The target is a RusA family crossover junction endodeoxyribonuclease from Clostridioides mangenotii.

Target sequence: MKVEFTIPGECVSKDRPRFNNGHARTTDKTRYFEQSIKYLYGKRHYFEGLIIVSIDIYSKKPKNPSYIRPTKKDIDNMVKAVLDGLNGKAFKDDRYICELHASKHYSNDPRVEVTIEDLI

Starting nanobody, numbered sequentially along its chain: QVQLQESGGGLVQPGGSLRLSCAASGSVSNIALYGWYRQAPGKQREQVATIIRDGATNYADSVKGRFTISRDNAKNTVYLQMNSLKPEDTAVYYCNAVEATPGTHNRSSWGQGTQVTVSS

This is the structural model for those sequences.
Amino acid sequence: MKVEFTIPGECVSKDRPRFNNGHARTTDKTRYFEQSIKYLYGKRHYFEGLIIVSIDIYSKKPKNPSYIRPTKKDIDNMVKAVLDGLNGKAFKDDRYICELHASKHYSNDPRVEVTIEDLI
Amino acid sequence: QVQLQESGGGLVQPGGSLRLSCAASGSVSNIALYGWYRQAPGKQREQVATIIRDGATNYADSVKGRFTISRDNAKNTVYLQMNSLKPEDTAVYYCNAVEATPGTHNRSSWGQGTQVTVSS
Repeated sequence: MKVEFTIPGECVSKDRPRFNNGHARTTDKTRYFEQSIKYLYGKRHYFEGLIIVSIDIYSKKPKNPSYIRPTKKDIDNMVKAVLDGLNGKAFKDDRYICELHASKHYSNDPRVEVTIEDLI
Repeated sequence: QVQLQESGGGLVQPGGSLRLSCAASGSVSNIALYGWYRQAPGKQREQVATIIRDGATNYADSVKGRFTISRDNAKNTVYLQMNSLKPEDTAVYYCNAVEATPGTHNRSSWGQGTQVTVSS
């Protein structure tokens, strides 16, 4: 089984929790992004086994980019936000992801393209 | 398909308030989120506020604390309460709905817009 799914808009970056005030917090923007993914995924297939996931992230190009690809946000933190949004909705748990591919790009159409596929 | 109709725009003095309404009809059961966007003359359309099915909201920094998005599920209507209005809020305001459709892309529907003018 294979699902191709596009999340419209700019991707967020899920920062590692800070302990400076003795509290760990997910920002309101991150919570919103993750919850929006669950509702946008809707009634698409639920994967019950080992899976392969690809995440291609498209960010708005600034007027004077220093590089041909985005560098402002760490790709692992962006992937974490996407996977946390899909977790429990598209699959039971990220532990069943046996292959993960991710990329960052500029585009005039900011979005996240997700592919989820059964291993077998 | 979803049809959207905005209302409630008009002329208001700085510091005043307006409430916009967006009535949704058609296949409304699959709407994952609603949004309000605005476009001033000569500028790109910008996101103002969004609300997802469970009631979580997101705001542009320029309107946070002044504008409130809300919805009435029984009436399939989304509201934008705009307080402390400024001349820079002058724009055509558009309602948007995104459906949780099973293809690669979710279907997005837009209203025709309602003019808001903030002027002395």

None of these binders has been made or tested; every structure and binding effect is a prediction.

## Step 1: Positions 52, 100 and 104

Q: Binder Ile52 rests against target Tyr32, Gln35, Ser36 and Tyr39. Binder Ala100 grazes target Tyr39, Leu40 and Gly42, while binder Thr104 touches target Glu4 and pairs backbones with Thr6. Is binding preserved, improved or reduced following Ile52Gly + Ala100Phe + Thr104Val?

A: Predicted binding is sharply reduced, and no reliable complex emerges. Glycine removes a side chain spanning four helix residues, a plausible cause, though the other edits may contribute.

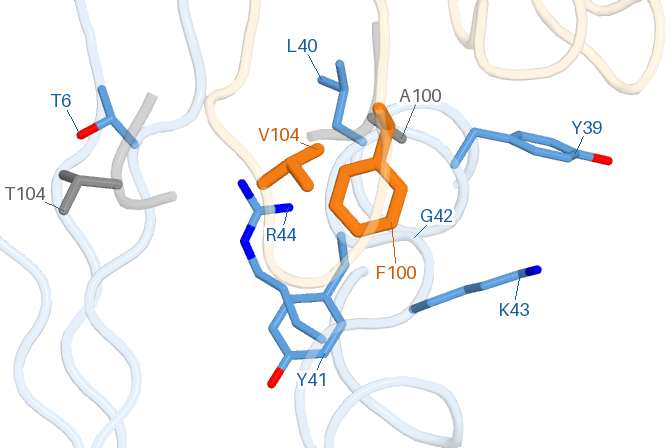
Ala100Phe + Thr104Val overlaid on the parent's pose near target Thr6, Tyr39, Leu40 and Arg44, with old side chains gray, new ones orange and target residues blue. Only one of the repeated predictions is pictured each time, with dashes for its possible hydrogen bonds; a bond that most other predictions lack is treated as absent in the text.

## Step 2: Positions 50 and 56

Q: In CDR2, Thr50 hydrogen-bonds to target Tyr32, and Ala56 brushes the same residue. Does Thr50Glu + Ala56Val tend to improve or spoil binding?

A: It is predicted to spoil it badly, leaving the binder's placement uncertain. A longer, charged glutamate may be a poor substitute for a compact hydroxyl beside that ring.

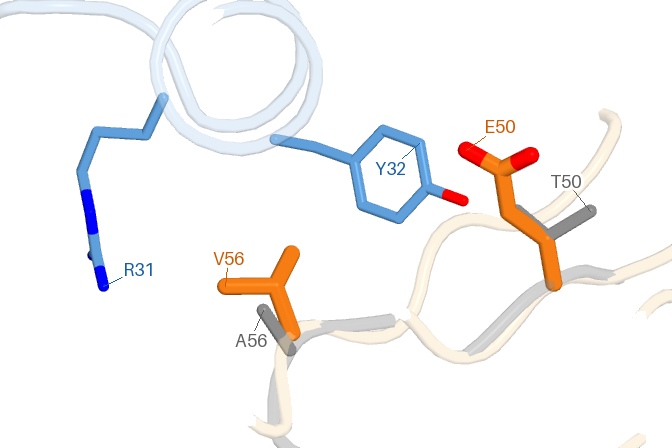
Thr50Glu + Ala56Val overlaid on the parent's pose beside target Arg31 and Tyr32.

## Step 3: Positions 32 and 54

Q: Binder Ala32, in CDR1, nestles against target Tyr39 and Leu40, and binder Asp54 also meets Tyr39. Is Ala32Ile + Asp54Tyr worth pursuing?

A: No, it is expected to bind far worse. No dependable pose results, perhaps because both edits add bulk around the same target tyrosine.

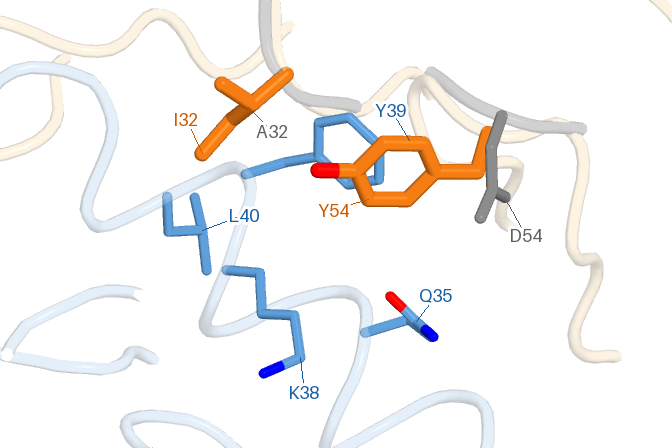
Ala32Ile + Asp54Tyr overlaid on the parent's pose near target Gln35, Lys38, Tyr39 and Leu40.

## Step 4: Positions 50, 51 and 101

Q: Binder Thr50 hydrogen-bonds to target Tyr32, which binder Ile51 only skims. In CDR3, the backbone of Thr101 bonds to target Arg44. Is Thr50Phe + Ile51Glu + Thr101Arg an upgrade?

A: No, it is a large predicted downgrade, without a trustworthy complex. Phenylalanine cannot supply threonine's hydrogen bond, and glutamate may unsettle a position that usually faces the nanobody core.

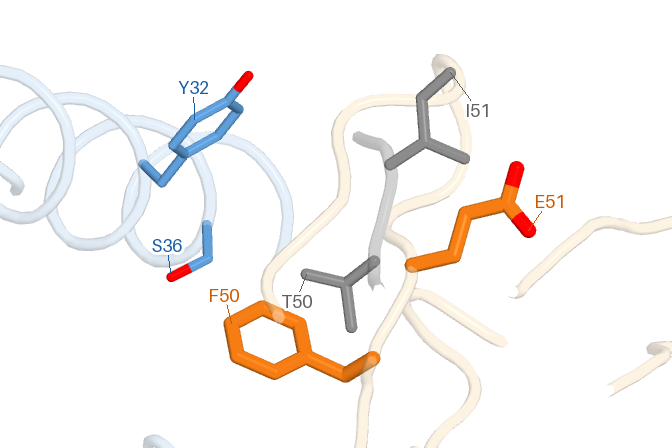
Thr50Phe + Ile51Glu near target Tyr32 and Ser36.

## Step 5: Positions 52 and 106

Q: Binder Ile52 lies along the target helix from Tyr32 to Tyr39. Binder Asn106 hydrogen-bonds to target Arg44 and the Leu40 backbone. Tell me if Ile52Leu + Asn106Asp compromises binding.

A: Yes, modelled binding is compromised. Leucine keeps the same partners. Aspartate gains a salt bridge to target Arg44 and a bond to the Thr6 backbone but loses the Leu40 bond, and binder Gly103 and Thr104 lose their contacts. Asparagine's ability to both donate and accept hydrogen bonds may matter more than charge pairing.

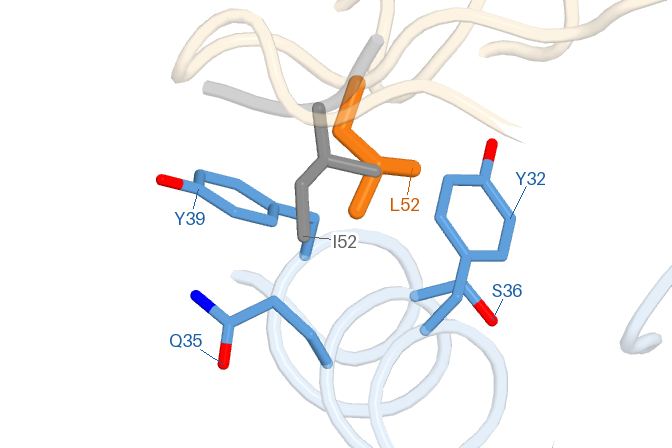
Ile52Leu with target Tyr32, Gln35, Ser36 and Tyr39.

## Step 6: Positions 101 and 105

Q: Binder Thr101 bonds through its backbone to target Arg44, and binder His105 leans on target Thr6. Is binding preserved, improved or reduced following Thr101Arg + His105Asn?

A: Predicted binding is improved, and this becomes the parent sequence. Arg101 keeps the backbone bond, while Asn105 touches target Phe5 and hydrogen-bonds to both the backbone and side chain of Thr6. A small amide plausibly suits this strand, though neither edit is tried alone. The loop also trades contacts: binder Pro102 gains target Lys43, Gly103 releases target Arg44, and Thr104 leaves target Glu4 and Thr6.

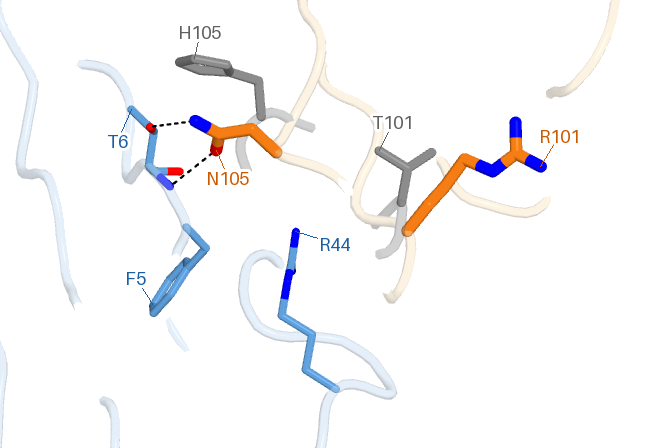
Thr101Arg + His105Asn with target Phe5, Thr6 and Arg44.

## Step 7: Positions 54 and 102

Q: Binder Asp54 now hydrogen-bonds to target Gln35 and Tyr39, and binder Pro102 rests on target Lys43. Does Asp54Asn + Pro102Glu tend to improve or spoil binding?

A: It tends to spoil it in the prediction. Asn54 keeps the Gln35 bond but loses the one to Tyr39, possibly because it is a weaker acceptor. Glu102 touches Lys43 without forming a salt bridge, and binder Asn106 loses a bond to the target Thr6 backbone.

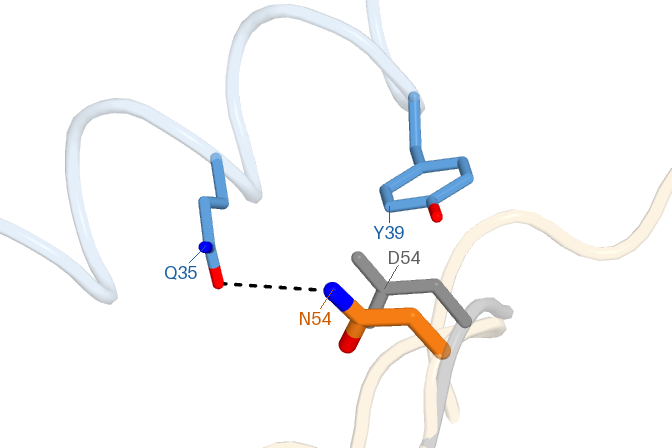
Asp54Asn with target Gln35 and Tyr39.

## Step 8: Positions 105 and 106

Q: Binder Asn105 engages target Phe5 and Thr6, while binder Asn106 hydrogen-bonds to target Thr6, Leu40 and Arg44. Is Asn105Met + Asn106Ile worth pursuing?

A: No, computed binding is much worse and the pose is unreliable. Hydrophobic side chains probably leave the target's polar groups here without partners.

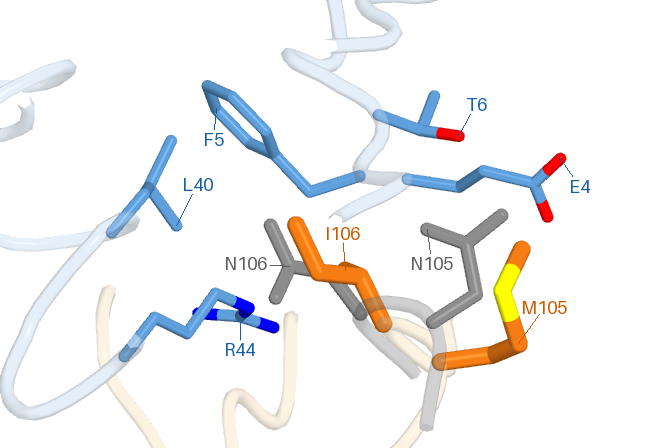
Asn105Met + Asn106Ile near target Phe5, Thr6, Leu40 and Arg44.

## Step 9: Positions 32 and 106

Q: Binder Ala32 sits against target Tyr39 and Leu40, and binder Asn106 links target Thr6, Leu40 and Arg44. Is Ala32Tyr + Asn106Met an upgrade?

A: No, it is a steep predicted downgrade, with no convincing pose. Crowding at position 32 or removal of the amide at 106 could each explain it.

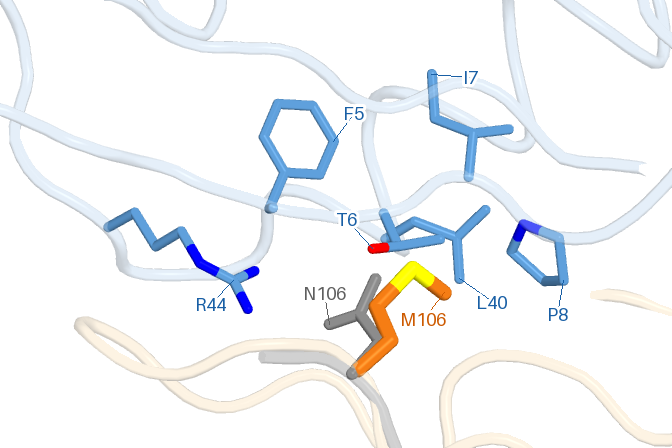
Asn106Met overlaid on the parent's pose near target Thr6, Leu40 and Arg44.

## Step 10: Positions 59 and 104

Q: Binder Tyr59 and Thr104 bond through their backbones to target Lys29 and Arg44, respectively. Tell me if Tyr59Trp + Thr104Leu compromises binding.

A: Yes, expected binding is weaker. Both bonds survive the larger side chains, so the contacts do not explain the decline.

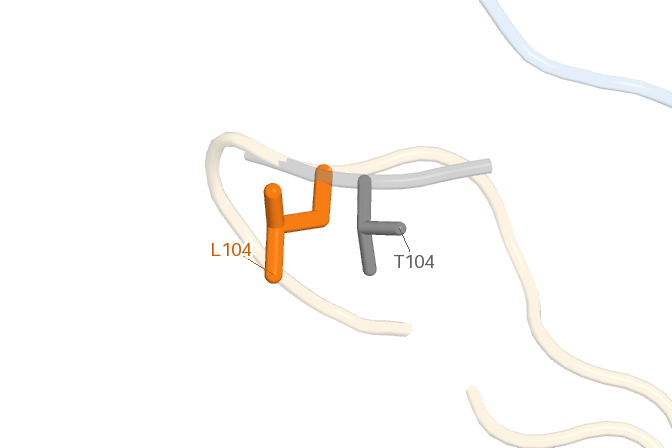
Thr104Leu, with no target residue close enough to be drawn.

## Step 11: Positions 53 and 56

Q: In CDR2, Arg53 lies against target Tyr39 and Ala56 against target Tyr32. Is binding preserved, improved or reduced following Arg53Pro + Ala56Ser?

A: Predicted binding is improved, and both edits join the parent sequence. Each new residue keeps its tyrosine partner. Binder Asp54 gains a backbone bond to target Tyr39 and gives up its Gln35 bond, while CDR3 loses the Ala100 contact with target Leu40 and the Asn106 bond to target Thr6. Proline may steady the CDR2 turn, although serine could share the credit.

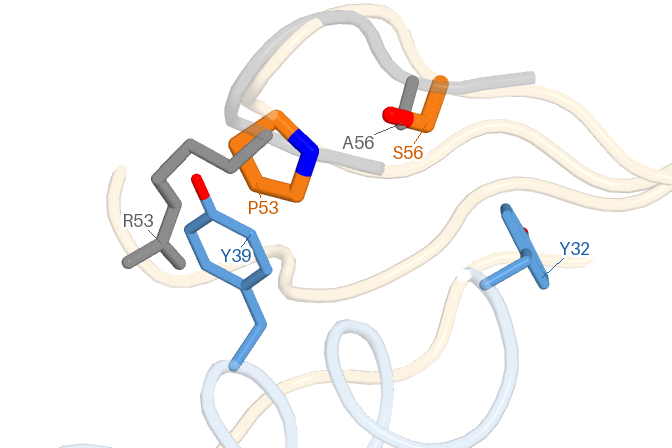
Arg53Pro + Ala56Ser with target Tyr32 and Tyr39.

## Step 12: Positions 56, 57 and 98

Q: Binder Ser56 rests on target Tyr32, which binder Thr57 grazes, and binder Val98 meets target Leu40. Does Ser56Gly + Thr57Pro + Val98Ser tend to improve or spoil binding?

A: It is predicted to spoil it. Pro57 reaches Tyr32, but Gly56 hardly does, and binder Thr50 and Ile52 lose hold of that ring. Ser98 only brushes target Pro8 and Leu40. New contacts elsewhere, including a salt bridge from binder Glu46 to target Lys60, apparently cannot offset the looser fit.

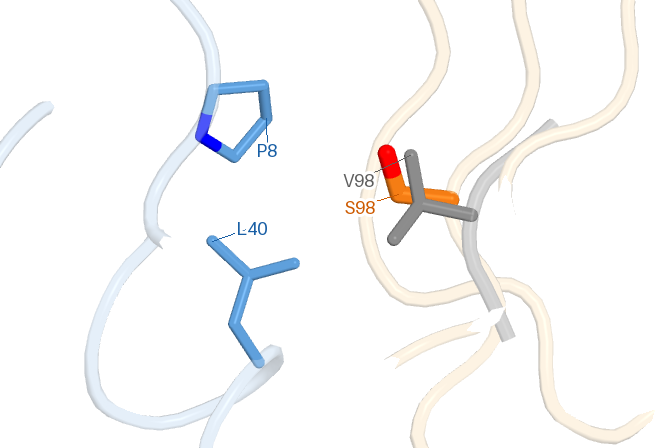
Val98Ser with target Pro8 and Leu40.

## Step 13: Positions 52 and 106

Q: Binder Ile52 covers target Tyr32, Gln35, Ser36 and Tyr39, and binder Asn106 bonds to target Leu40 and Arg44. Is Ile52Asn + Asn106Phe worth pursuing?

A: No, modelled binding is far worse, with no settled placement. Both edits look mismatched: an amide between tyrosines, and an aromatic ring where hydrogen bonds were made.

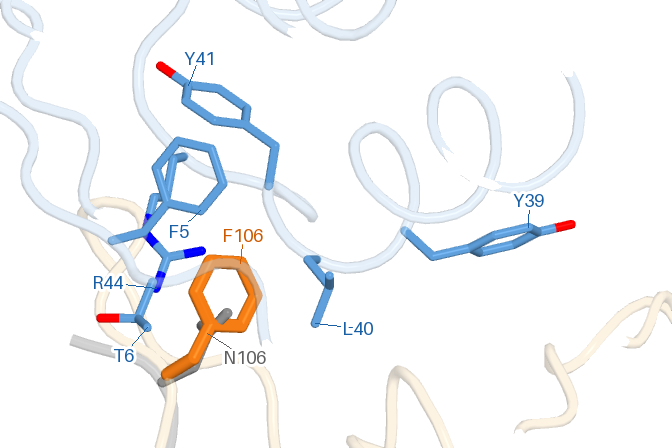
Asn106Phe overlaid on the parent's pose near target Thr6, Leu40 and Arg44.

## Step 14: Positions 33 and 105

Q: Binder Leu33 touches target Leu40, and binder Asn105 hydrogen-bonds to the target Thr6 backbone. Is Leu33Ile + Asn105Thr an upgrade?

A: No, it is a predicted downgrade. Ile33 still meets Leu40, but Thr105 only skims the target. The shorter side chain may not reach the strand, although binder Asn106 picks up a bond to Thr6.

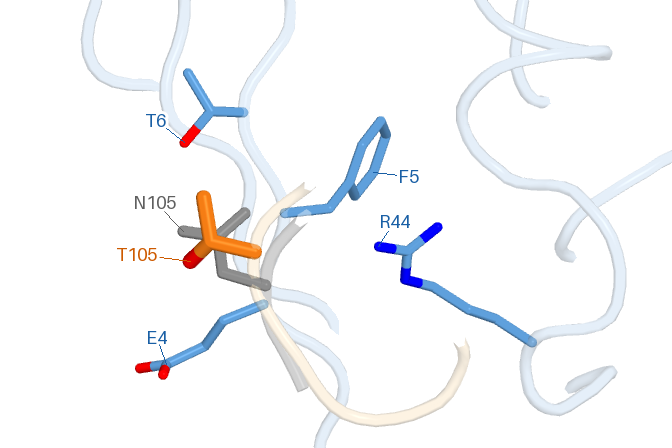
Asn105Thr with target Glu4, Phe5, Thr6 and Arg44.

## Step 15: Positions 32 and 105

Q: Binder Ala32 contacts target Tyr39 and Leu40, and binder Asn105 bonds to the target Thr6 backbone. Tell me if Ala32Met + Asn105Ala compromises binding.

A: Yes, computed binding drops. Met32 keeps only Tyr39, and Ala105 has little contact, leaving binder Asn106 to bond with Thr6. Methionine's flexibility may let the complex hold together where isoleucine and tyrosine did not.

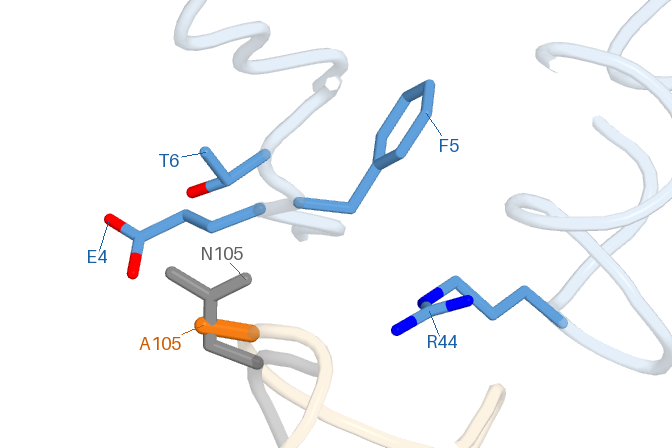
Asn105Ala with target Glu4, Phe5, Thr6 and Arg44.

## Step 16: Positions 104 and 105

Q: Binder Thr104 makes a backbone bond to target Arg44, and binder Asn105 bonds to target Thr6. Is binding preserved, improved or reduced following Thr104Ser + Asn105Pro?

A: Predicted binding is roughly preserved, and the parent sequence stays. Ser104 keeps its bond, while Pro105 loses Thr6 and binder Asn106 takes it up. The bond from position 105 is therefore dispensable here, perhaps because proline compensates by shaping the loop.

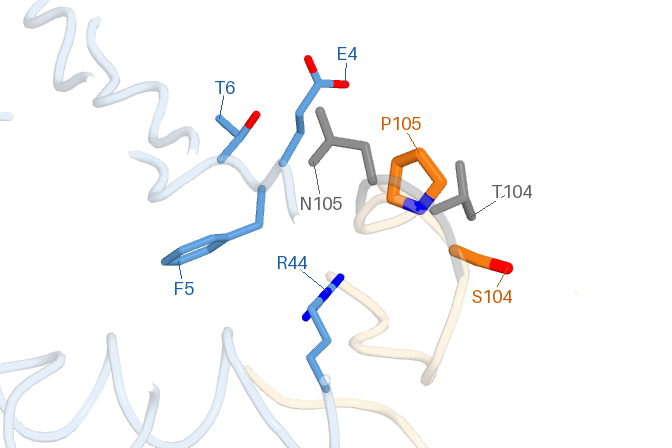
Thr104Ser + Asn105Pro with target Glu4, Phe5, Thr6 and Arg44.

## Step 17: Positions 32 and 58

Q: Binder Ala32 abuts target Tyr39 and Leu40. Binder Asn58 hydrogen-bonds to target Lys29 and touches target Tyr32. Does Ala32Trp + Asn58Tyr tend to improve or spoil binding?

A: It spoils predicted binding severely, and no credible pose remains. Every larger residue tried at binder position 32 has accompanied a decline, suggesting limited room, though losing Asn58 may also hurt.

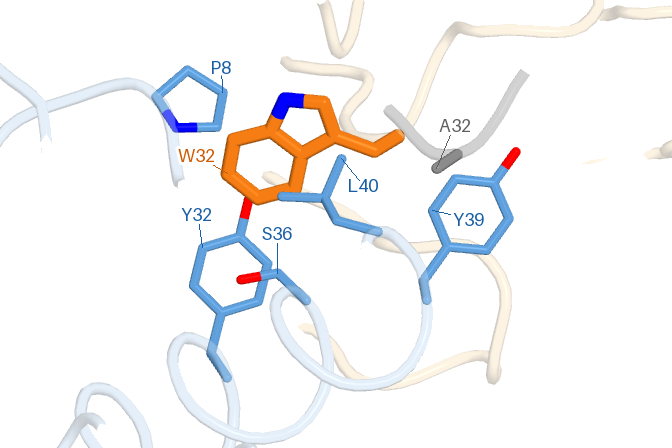
Ala32Trp near target Ser36, Tyr39 and Leu40.

## Step 18: Positions 102 and 104

Q: Binder Pro102 leans on target Lys43, and the binder Thr104 backbone bonds to target Arg44. Is Pro102Ser + Thr104Ala worth pursuing?

A: Not for binding, which is predicted to be about unchanged, so neither edit is kept. Ser102 makes only glancing contact and Ala104 retains the backbone bond, suggesting that neither original side chain contributes much.

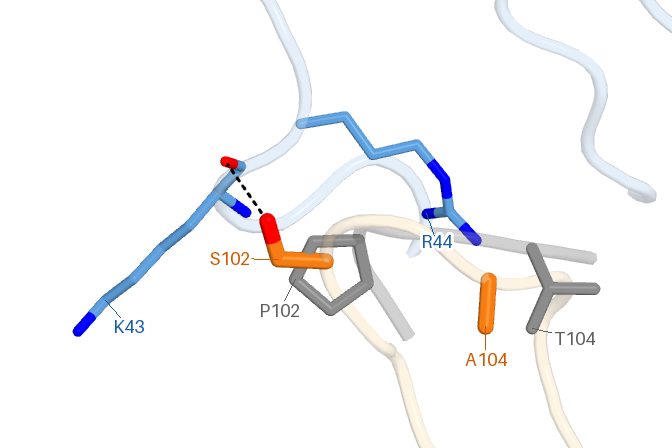
Pro102Ser + Thr104Ala with target Lys43 and Arg44.

## Step 19: Positions 102, 103 and 104

Q: In CDR3, Pro102 touches target Lys43, Gly103 has no consistent partner, and Thr104 makes a backbone bond to target Arg44. Is Pro102Ile + Gly103Tyr + Thr104Gly an upgrade?

A: Yes, it is a predicted upgrade, and all three edits are kept. Ile102 only grazes Lys43 and Arg44, Tyr103 finds no lasting partner, and Gly104 retains the bond. The contacts do not explain the gain; moving the flexible glycine may favor a better loop shape.

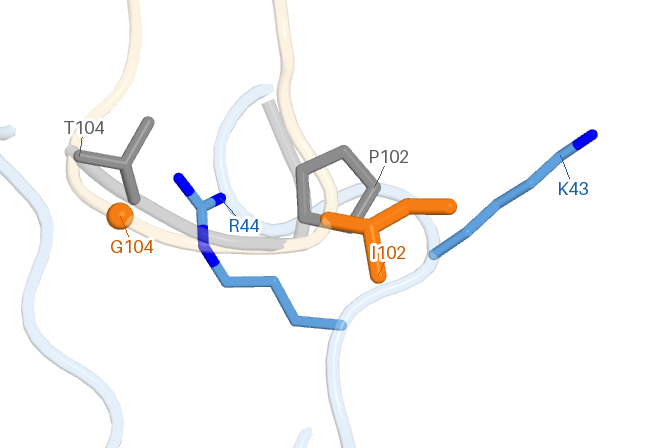
Pro102Ile + Thr104Gly with target Lys43 and Arg44.

## What this target wants

The best design carries Arg53Pro + Ala56Ser + Thr101Arg + Pro102Ile + Gly103Tyr + Thr104Gly + His105Asn. It has a confidently modelled interface and is predicted to bind far better than the starting nanobody.

Final sequence: QVQLQESGGGLVQPGGSLRLSCAASGSVSNIALYGWYRQAPGKQREQVATIIPDGSTNYADSVKGRFTISRDNAKNTVYLQMNSLKPEDTAVYYCNAVEARIYGNNRSSWGQGTQVTVSS

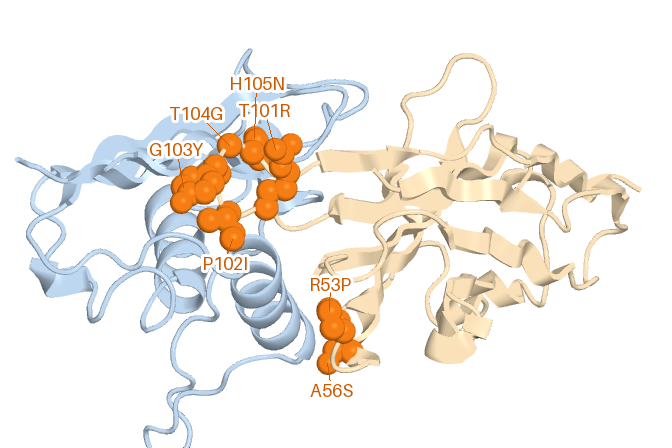
The whole final complex, with the target pale blue, the binder pale orange and side chains that differ from the start as orange spheres.

The predictions favor a close fit along the target helix bearing Tyr32, Tyr39 and Leu40. On the binder, that means small Ala32, hydrophobic Ile52 and Val98, and hydrogen bonds from Thr50, Asp54 and Asn58, with Pro53 and Ser56 resting on the tyrosines.

In CDR3, they favor Asn106 linking target Arg44 to the Leu40 backbone, and Asn105 facing target Thr6, although proline is tolerated at 105 alongside Ser104. Binder positions 101 and 104 hold Arg44 through their backbones, and small residues fare best at 104.

The changes to avoid, on these predictions, are added bulk at binder position 32, a large or charged residue at 50, glycine or a polar residue at 52, and any of the tried replacements for Asn106, especially hydrophobic ones. Because every edit comes with others, these preferences for single positions remain inferences.